# Fitting a minibinder to the RelE toxin

A tyrosine in a loop of RelE, a bacterial addiction module toxin, offers a binder both a ring to lean on and a backbone to hydrogen-bond with. Nearby lie a hydrophobic patch and a cluster of arginines.

Target: MKVIITDEAKVNFNKLDGSVKKQIIKALEKLETLKDPRDSGKALVANLNGLWRYRVGDYRLICLLKDDELIILLLNIVKRDEAYLDKNVKLLLKLKEKAEKSS

Starting 89-residue minibinder: DAEKVSQYFFMYQEMADAVGDKVKRTGDKKLAKLLRLFQRMVGKMEVLGNRIFAPDATEKQRKALFKEFLAKKNSKEFQKVFKKIKANQ

This is the structural model for those sequences.
């Protein structure tokens, strides 16, 4: 599957330190090589169902997996301590809804 | 507030990751056993969380499931394990 990076994720990516950027790029390249990206990471649940969480150091990559389109959509990049904060979860719900409706 | 259910589960996963890293680093078998218990309890709660947001759930069903989720979250059994996990992250 191919990784597509949303505008929100790009903004947060561009703010990161260069060494962290390199780690994230390598993790995304590895995800593209997997036959099933669900073989790594962890599924989110409840109203975040359908989203997947991947660890890269202190950062979390939050993705929507679009099997029909063969796309791994990177919705956001957040630090582990901020990932489940109310504002970030509300943003993920909005991004998920937008991504699911635009077919 | 049913919207916060996913925030709880996201937090529990981050706690489990932190303790899991500690278990790998230390080889602490007692802590590994505690972590597996925590993950099993959270897994049962996740089943409720997914049912709350099932497309075919009625409003009455969602309210009942949310009350059941809160009862498990606030139970003496879960809170005892949760506190031990939190102390070890």
């Amino acid at each position: 599957m191919k990784v597509i990076i949303t505008d929100e994720a790009k903004v947060n990516f561009n703010k990161l330190d260069g060494s962290v950027k390199k780690q994230i790029i390598k993790a995304l390249e590895k995800l593209e090589t997997l036959k099933d990206p669900r073989d790594s990471g962890k599924a989110l649940v409840a109203n975040l169902n359908g989203l997947w969480r991947y660890r890269v150091g202190d950062y979390r990559l939050i993705c929507l997996l679009k099997d029909d389109e063969l796309i791994i959509l990177l919705l956001n990049i957040v630090k582990r301590d901020e990932a489940y904060l109310d504002k970030n979860v509300k943003l993920l719900l909005k991004l998920k809804e937008k991504a699911e409706k635009s077919s | 507030d049913a919207e916060k259910v996913s925030q709880y589960f996201f937090m529990y996963q981050e706690m489990a990751d932190a303790v899991g890293d500690k278990v790998k680093r230390t080889g602490d078998k007692k802590l590994a056993k505690l972590l597996r218990l925590f993950q099993r309890m959270v897994g049962k709660m996740e089943v409720l969380g997914n049912r709350i947001f099932a497309p075919d759930a009625t409003e009455k069903q969602r309210k009942a499931l949310f009350k059941e989720f809160l009862a498990k979250k606030n139970s003496k059994e879960f809170q005892k394990v949760f506190k031990k996990i939190k102390a070890n992250q």

That tyrosine is RelE's Y84. The binder's first helix runs across it, while the second meets the target's V45–N47 loop. All structures and binding outcomes here are computer predictions, not measurements. Each mutant is made from, and compared with, the template: the best binder so far.

## F10N, Q13L and N50Y

Problem: What happens when the binder loses a ring in helix 1, gains one in helix 2 and turns position 13 hydrophobic?

Solution: Predicted binding is sharply reduced, and the complex cannot be modelled reliably. Binder F10 normally nestles among RelE's L44, R53, I62, A83 and Y84. A small polar asparagine probably suits that pocket poorly, though any of the substitutions could contribute.

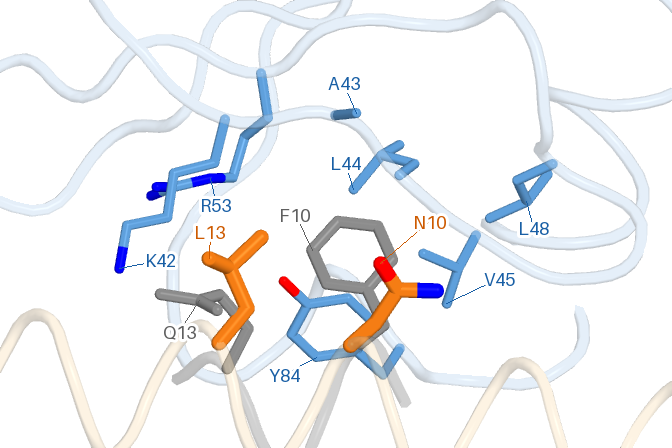
F10N and Q13L, with old side chains in gray, new ones in orange, and target residues including L44, R53 and Y84 in blue. In every panel, a dashed line is a polar contact in that particular model; a bond that most other predictions lack is treated as absent in the text.

## K4N, M11F and Q13E

Problem: How does helix 1 fare with more negative charge and an extra ring?

Solution: Predicted affinity is much lower. Binder E13 forms salt bridges with RelE's K42 and R53, F11 retains contact with target Y84, and N4 grazes target D86. However, binder F10 loses target R53 and E14 packs less well, so the new bridges may come at their neighbors' expense.

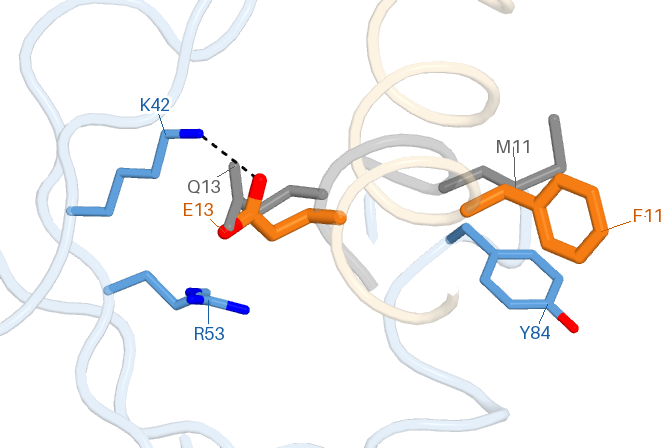
Q13E and M11F with target K42, R53 and Y84.

## Q13N and G49Q

Problem: What if an amide shortens in helix 1 while another replaces a glycine in helix 2?

Solution: This mutant comes out far behind in the prediction. N13 makes no lasting contact, while Q49 presses on RelE's V45 and A46. The added bulk may shift the binder, since F9 loses target V45 and F10 loses target R53 and I62.

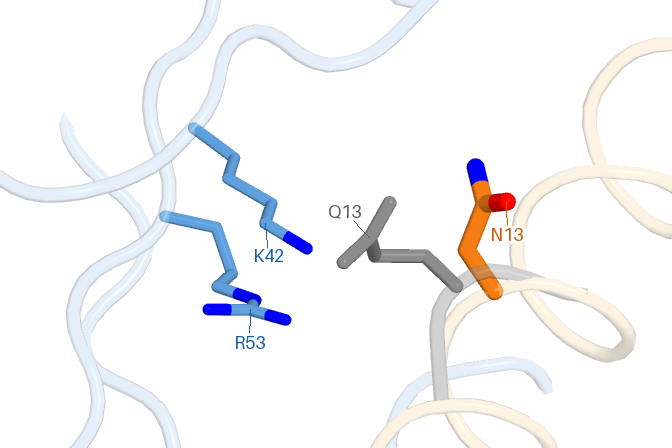
Q13N with target K42 and R53.

## F10A and E14D

Problem: What do shorter side chains do in the middle of helix 1?

Solution: They are expected to reduce affinity greatly. Of the pocket F10 fills, A10 reaches only RelE's Y84. D14 keeps the salt bridges to target R53 and R60 but packs against target R80 instead of R60 and Y84. With charge pairing preserved, lost packing is the likelier cause.

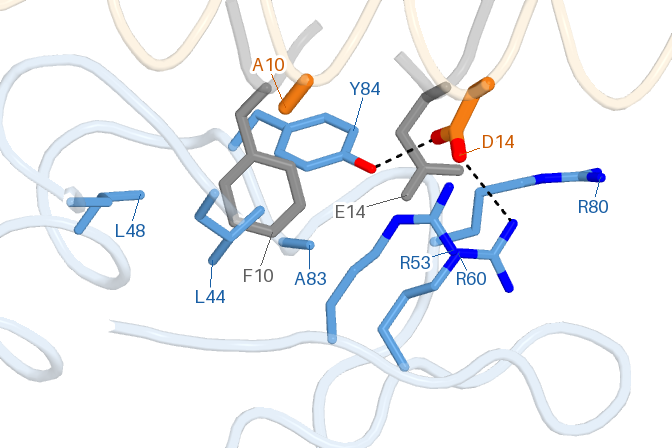
E14D and F10A with target residues including R53, R60, R80 and Y84.

## F9Y, Q13N and D17L

Problem: How does helix 1 respond to an added hydroxyl, a shorter amide and a leucine replacing an acid?

Solution: Predicted affinity is far lower, with no dependable binding arrangement. In the template, F9 rests on RelE's V45 and D17 pairs with RelE's R53. Leucine cannot form that salt bridge, which is one plausible contributor.

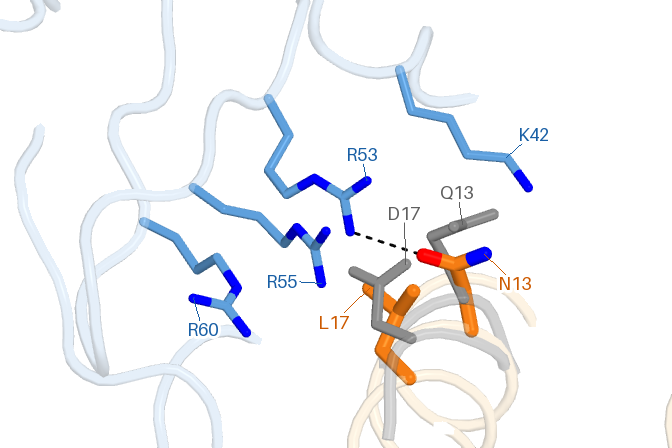
Q13N and D17L with target K42, R53, R55 and R60.

## Y8T

Problem: Does swapping this helix 1 tyrosine for threonine matter?

Solution: Predicted binding is essentially unchanged. Neither side chain steadily engages RelE, which probably explains the tolerance. The starting design remains the template.

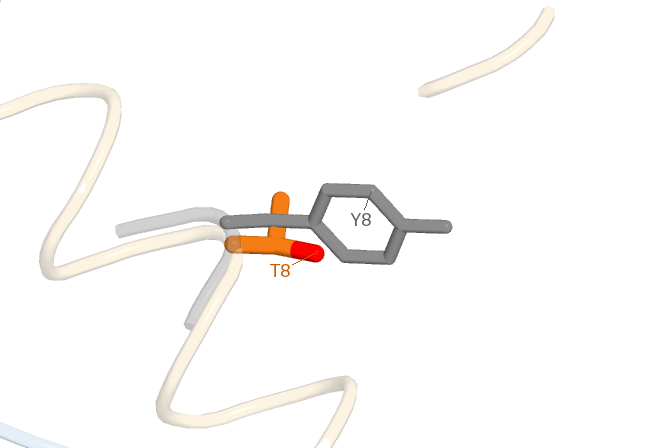
Y8T, with no target residue near enough to show.

## E3F and Q13I

Problem: What if two polar positions in helix 1 become hydrophobic?

Solution: Predicted binding is improved, and both substitutions enter the template. The old side chains only brush RelE, whereas F3 lies against its D86, V89 and K90, and I13 against its K42, perhaps using the lysine's hydrocarbon stem. Binder S6 and Q7 also gain hydrogen bonds. Either substitution could be responsible.

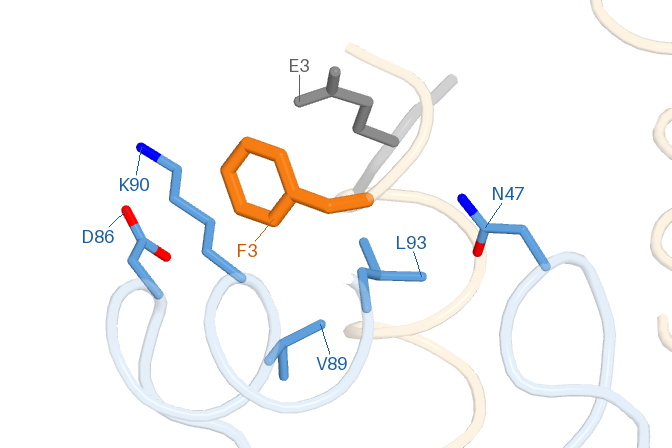
E3F with target N47, D86, V89, K90 and L93.

## K4R and M11L

Problem: What comes of two conservative swaps in helix 1?

Solution: The pair comes out behind in the prediction. R4 preserves the template's salt bridge to RelE's D86, and L11 still touches RelE's Y84. Target R53 trades contact with binder F10 for I13, but the contacts offer no clear explanation.

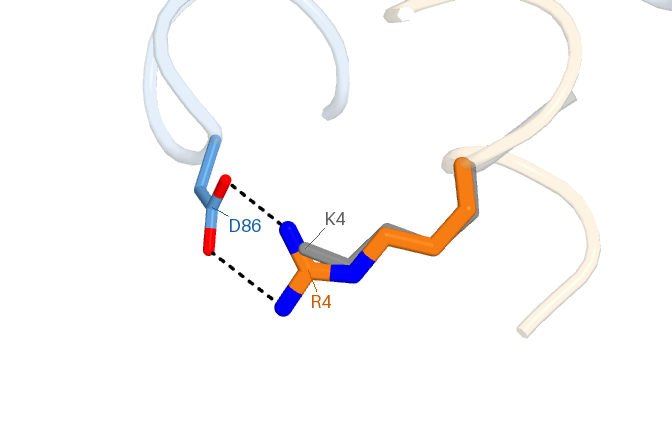
K4R with target D86.

## F10W and N50L

Problem: How does a larger ring in the pocket combine with a leucine in helix 2?

Solution: Predicted binding is greatly reduced. W10 reaches further, to RelE's L48, V89 and L92, but loses its R53. L50 cannot make N50's hydrogen bond to the target's A46 backbone, and binder S6 loses its bonds to that loop's backbone too. Extra hydrophobic contact apparently fails to compensate.

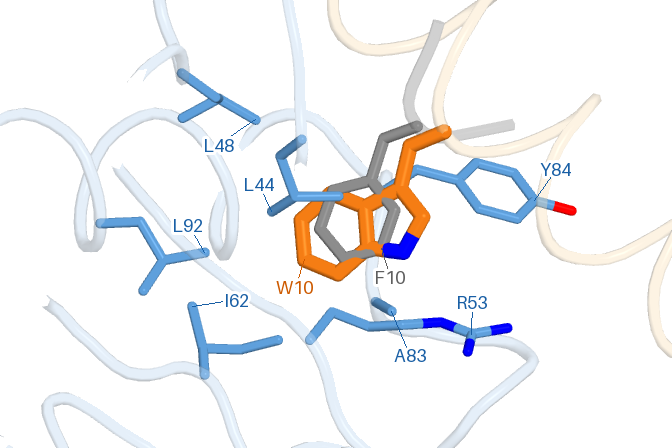
F10W with target residues including L44, L48, Y84 and L92.

## A2M, F3E and Y8T

Problem: What if position 3 returns to glutamate, with methionine beside it and threonine further along helix 1?

Solution: Predicted affinity is higher, making this the template. Neither M2 nor T8 holds on to RelE. E3 gives up the ring's packing and takes over A2's backbone hydrogen bond to target N47, while binder V5 regains target A46. These contacts leave the gain largely unexplained, but F3 is evidently dispensable.

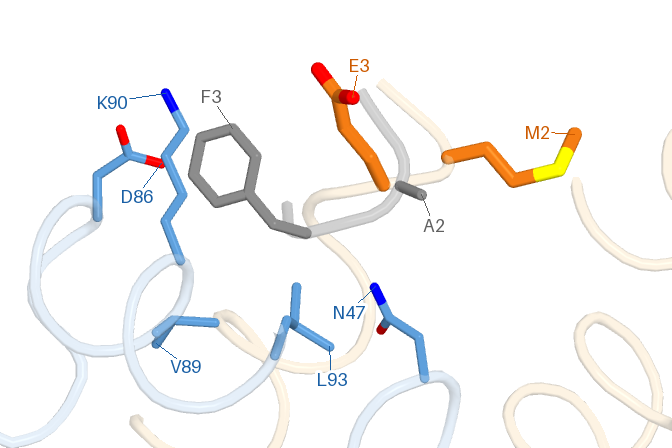
F3E and A2M with target residues including N47, D86 and V89.

## S6G

Problem: What does removing a small helix 1 side chain beside the target loop do?

Solution: It is expected to enhance affinity, and G6 is carried forward. Serine hydrogen-bonds to RelE's N47 and touches its L48. Glycine bonds to N47 through its own backbone, and binder F10 now reaches L48, although I13 loses target K42. Glycine usually destabilizes helices, but here it may allow a closer fit.

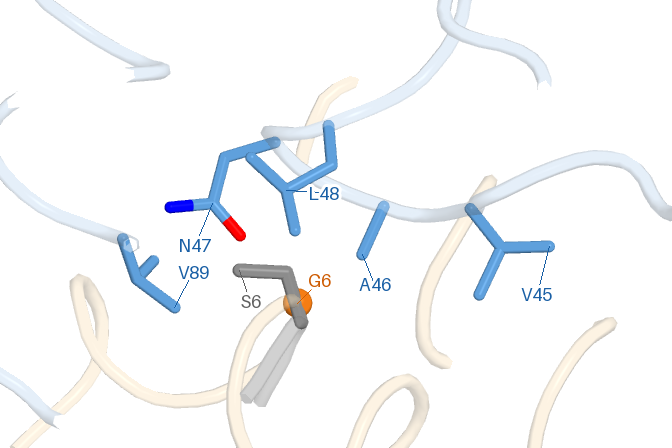
S6G with target V45, A46, N47, L48 and V89.

## R36K

Problem: Does the choice of positive side chain matter at this helix 2 position?

Solution: Predicted affinity stays about level, and the template keeps R36. Neither residue makes lasting contact with RelE, and the charge is preserved.

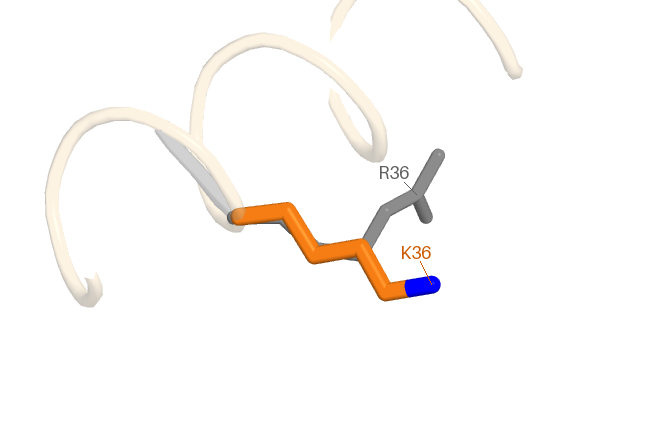
R36K, with no target residue within drawing range.

## Q7R

Problem: What happens when a helix 1 glutamine becomes a longer, charged arginine?

Solution: The prediction is roughly a tie, so Q7 stays. Both residues hydrogen-bond to the backbone of RelE's Y84 and touch its V89. Arginine's additional packing against Y84 seems to add little.

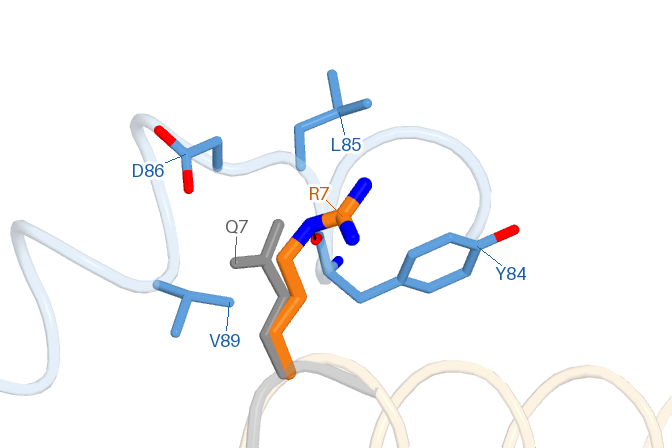
Q7R with target Y84, L85, D86 and V89.

## V5L and G49N

Problem: What follows from adding bulk to both helices near the target loop?

Solution: Predicted binding is reduced. V5 sits against RelE's A46, but L5 only skims it. Binder N49 now contacts A46, while binder N50 loses its hydrogen bond there. As with G49Q, a side chain at position 49 may crowd the loop, though neither substitution is tested alone.

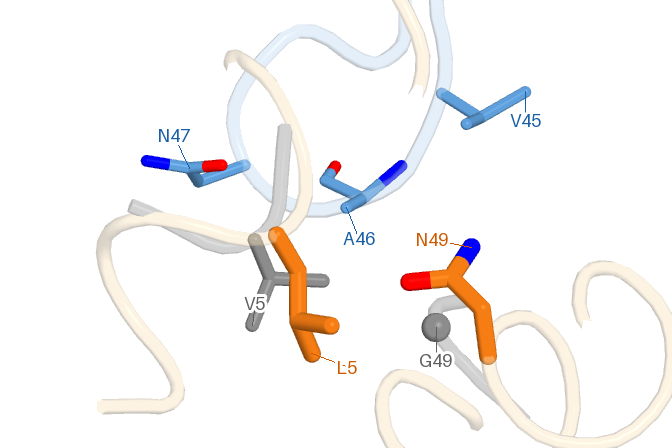
V5L and G49N with target V45, A46 and N47.

## F10I and N50F

Problem: What if position 10 becomes branched and position 50 aromatic?

Solution: The mutant falls far behind in the prediction. I10 keeps part of the pocket but misses RelE's R53 and I62. F50 touches target N49 in place of the hydrogen bond to target A46, and binder D17 loses a salt bridge to target K42. Both substitutions plausibly carry a cost.

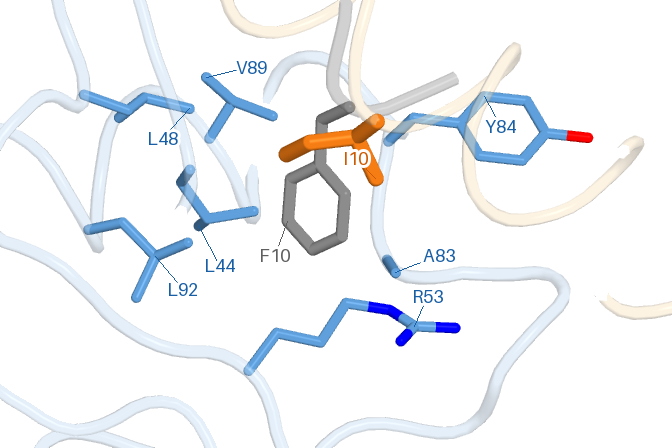
F10I with target residues including L44, L48, R53 and Y84.

## F9Y and M11W

Problem: How do larger side chains fare on either side of binder F10?

Solution: Predicted affinity is lower. Y9 still meets RelE's V45, and W11 its Y84, but F10 loses target L48. The bulkier neighbors may nudge the central ring in its pocket.

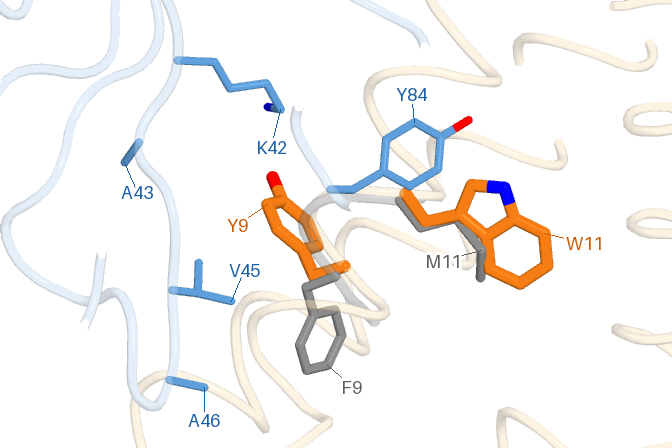
F9Y and M11W with target residues including V45 and Y84.

## G6L and E14M

Problem: What if hydrophobic residues replace a glycine and a glutamate in helix 1?

Solution: Predicted binding is strongly reduced, and the binder's placement becomes uncertain. Leucine may be too large where G6 approaches RelE's N47, and methionine cannot reproduce E14's salt bridges to target R53 and R60.

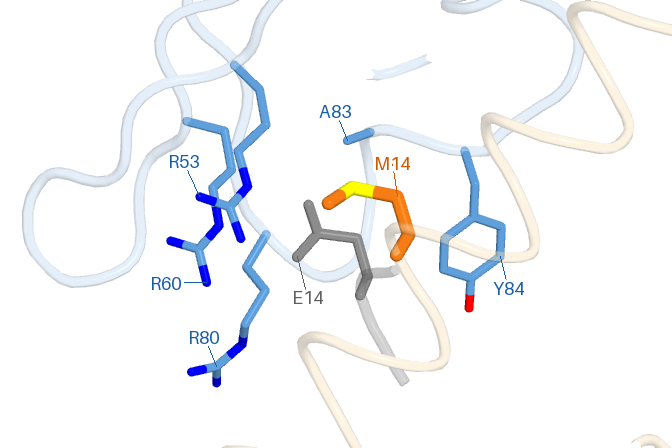
E14M with target R53, R60, R80, A83 and Y84.

## A2M, S6G, Y8T and Q13I together

The best design overall carries these four substitutions. Its predicted binding is greatly improved over the start, and its interface is modelled with confidence.

Final design: DMEKVGQTFFMYIEMADAVGDKVKRTGDKKLAKLLRLFQRMVGKMEVLGNRIFAPDATEKQRKALFKEFLAKKNSKEFQKVFKKIKANQ

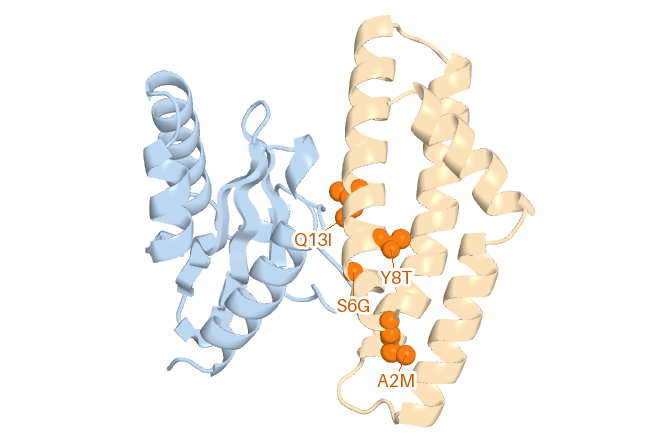
The final complex, with RelE in pale blue, the binder in pale orange and the side chains changed from the start as orange spheres.

## What RelE wants from a binder

The predictions favor phenylalanine at binder position 10, seated among RelE's L44, L48, R53, I62, A83 and Y84, with binder F9 and M11 alongside. Every mutant replacing F10 falls far behind, although each carries other substitutions too.

They also favor acids facing the target's basic patch: binder E14 for RelE's R53 and R60, D17 for its K42, R53 and R55, and D21 for its R55. Earlier in the helix, binder K4 pairs with target D86, and glutamine or arginine at position 7 bonds to the target's Y84 backbone.

At RelE's V45–N47 loop, the predicted preference is for a close fit, with glycine at binder positions 6 and 49, and binder N50 bonding to the loop backbone. The predictions argue against crowding this loop, removing the acids, or assuming that an extra contact means tighter binding.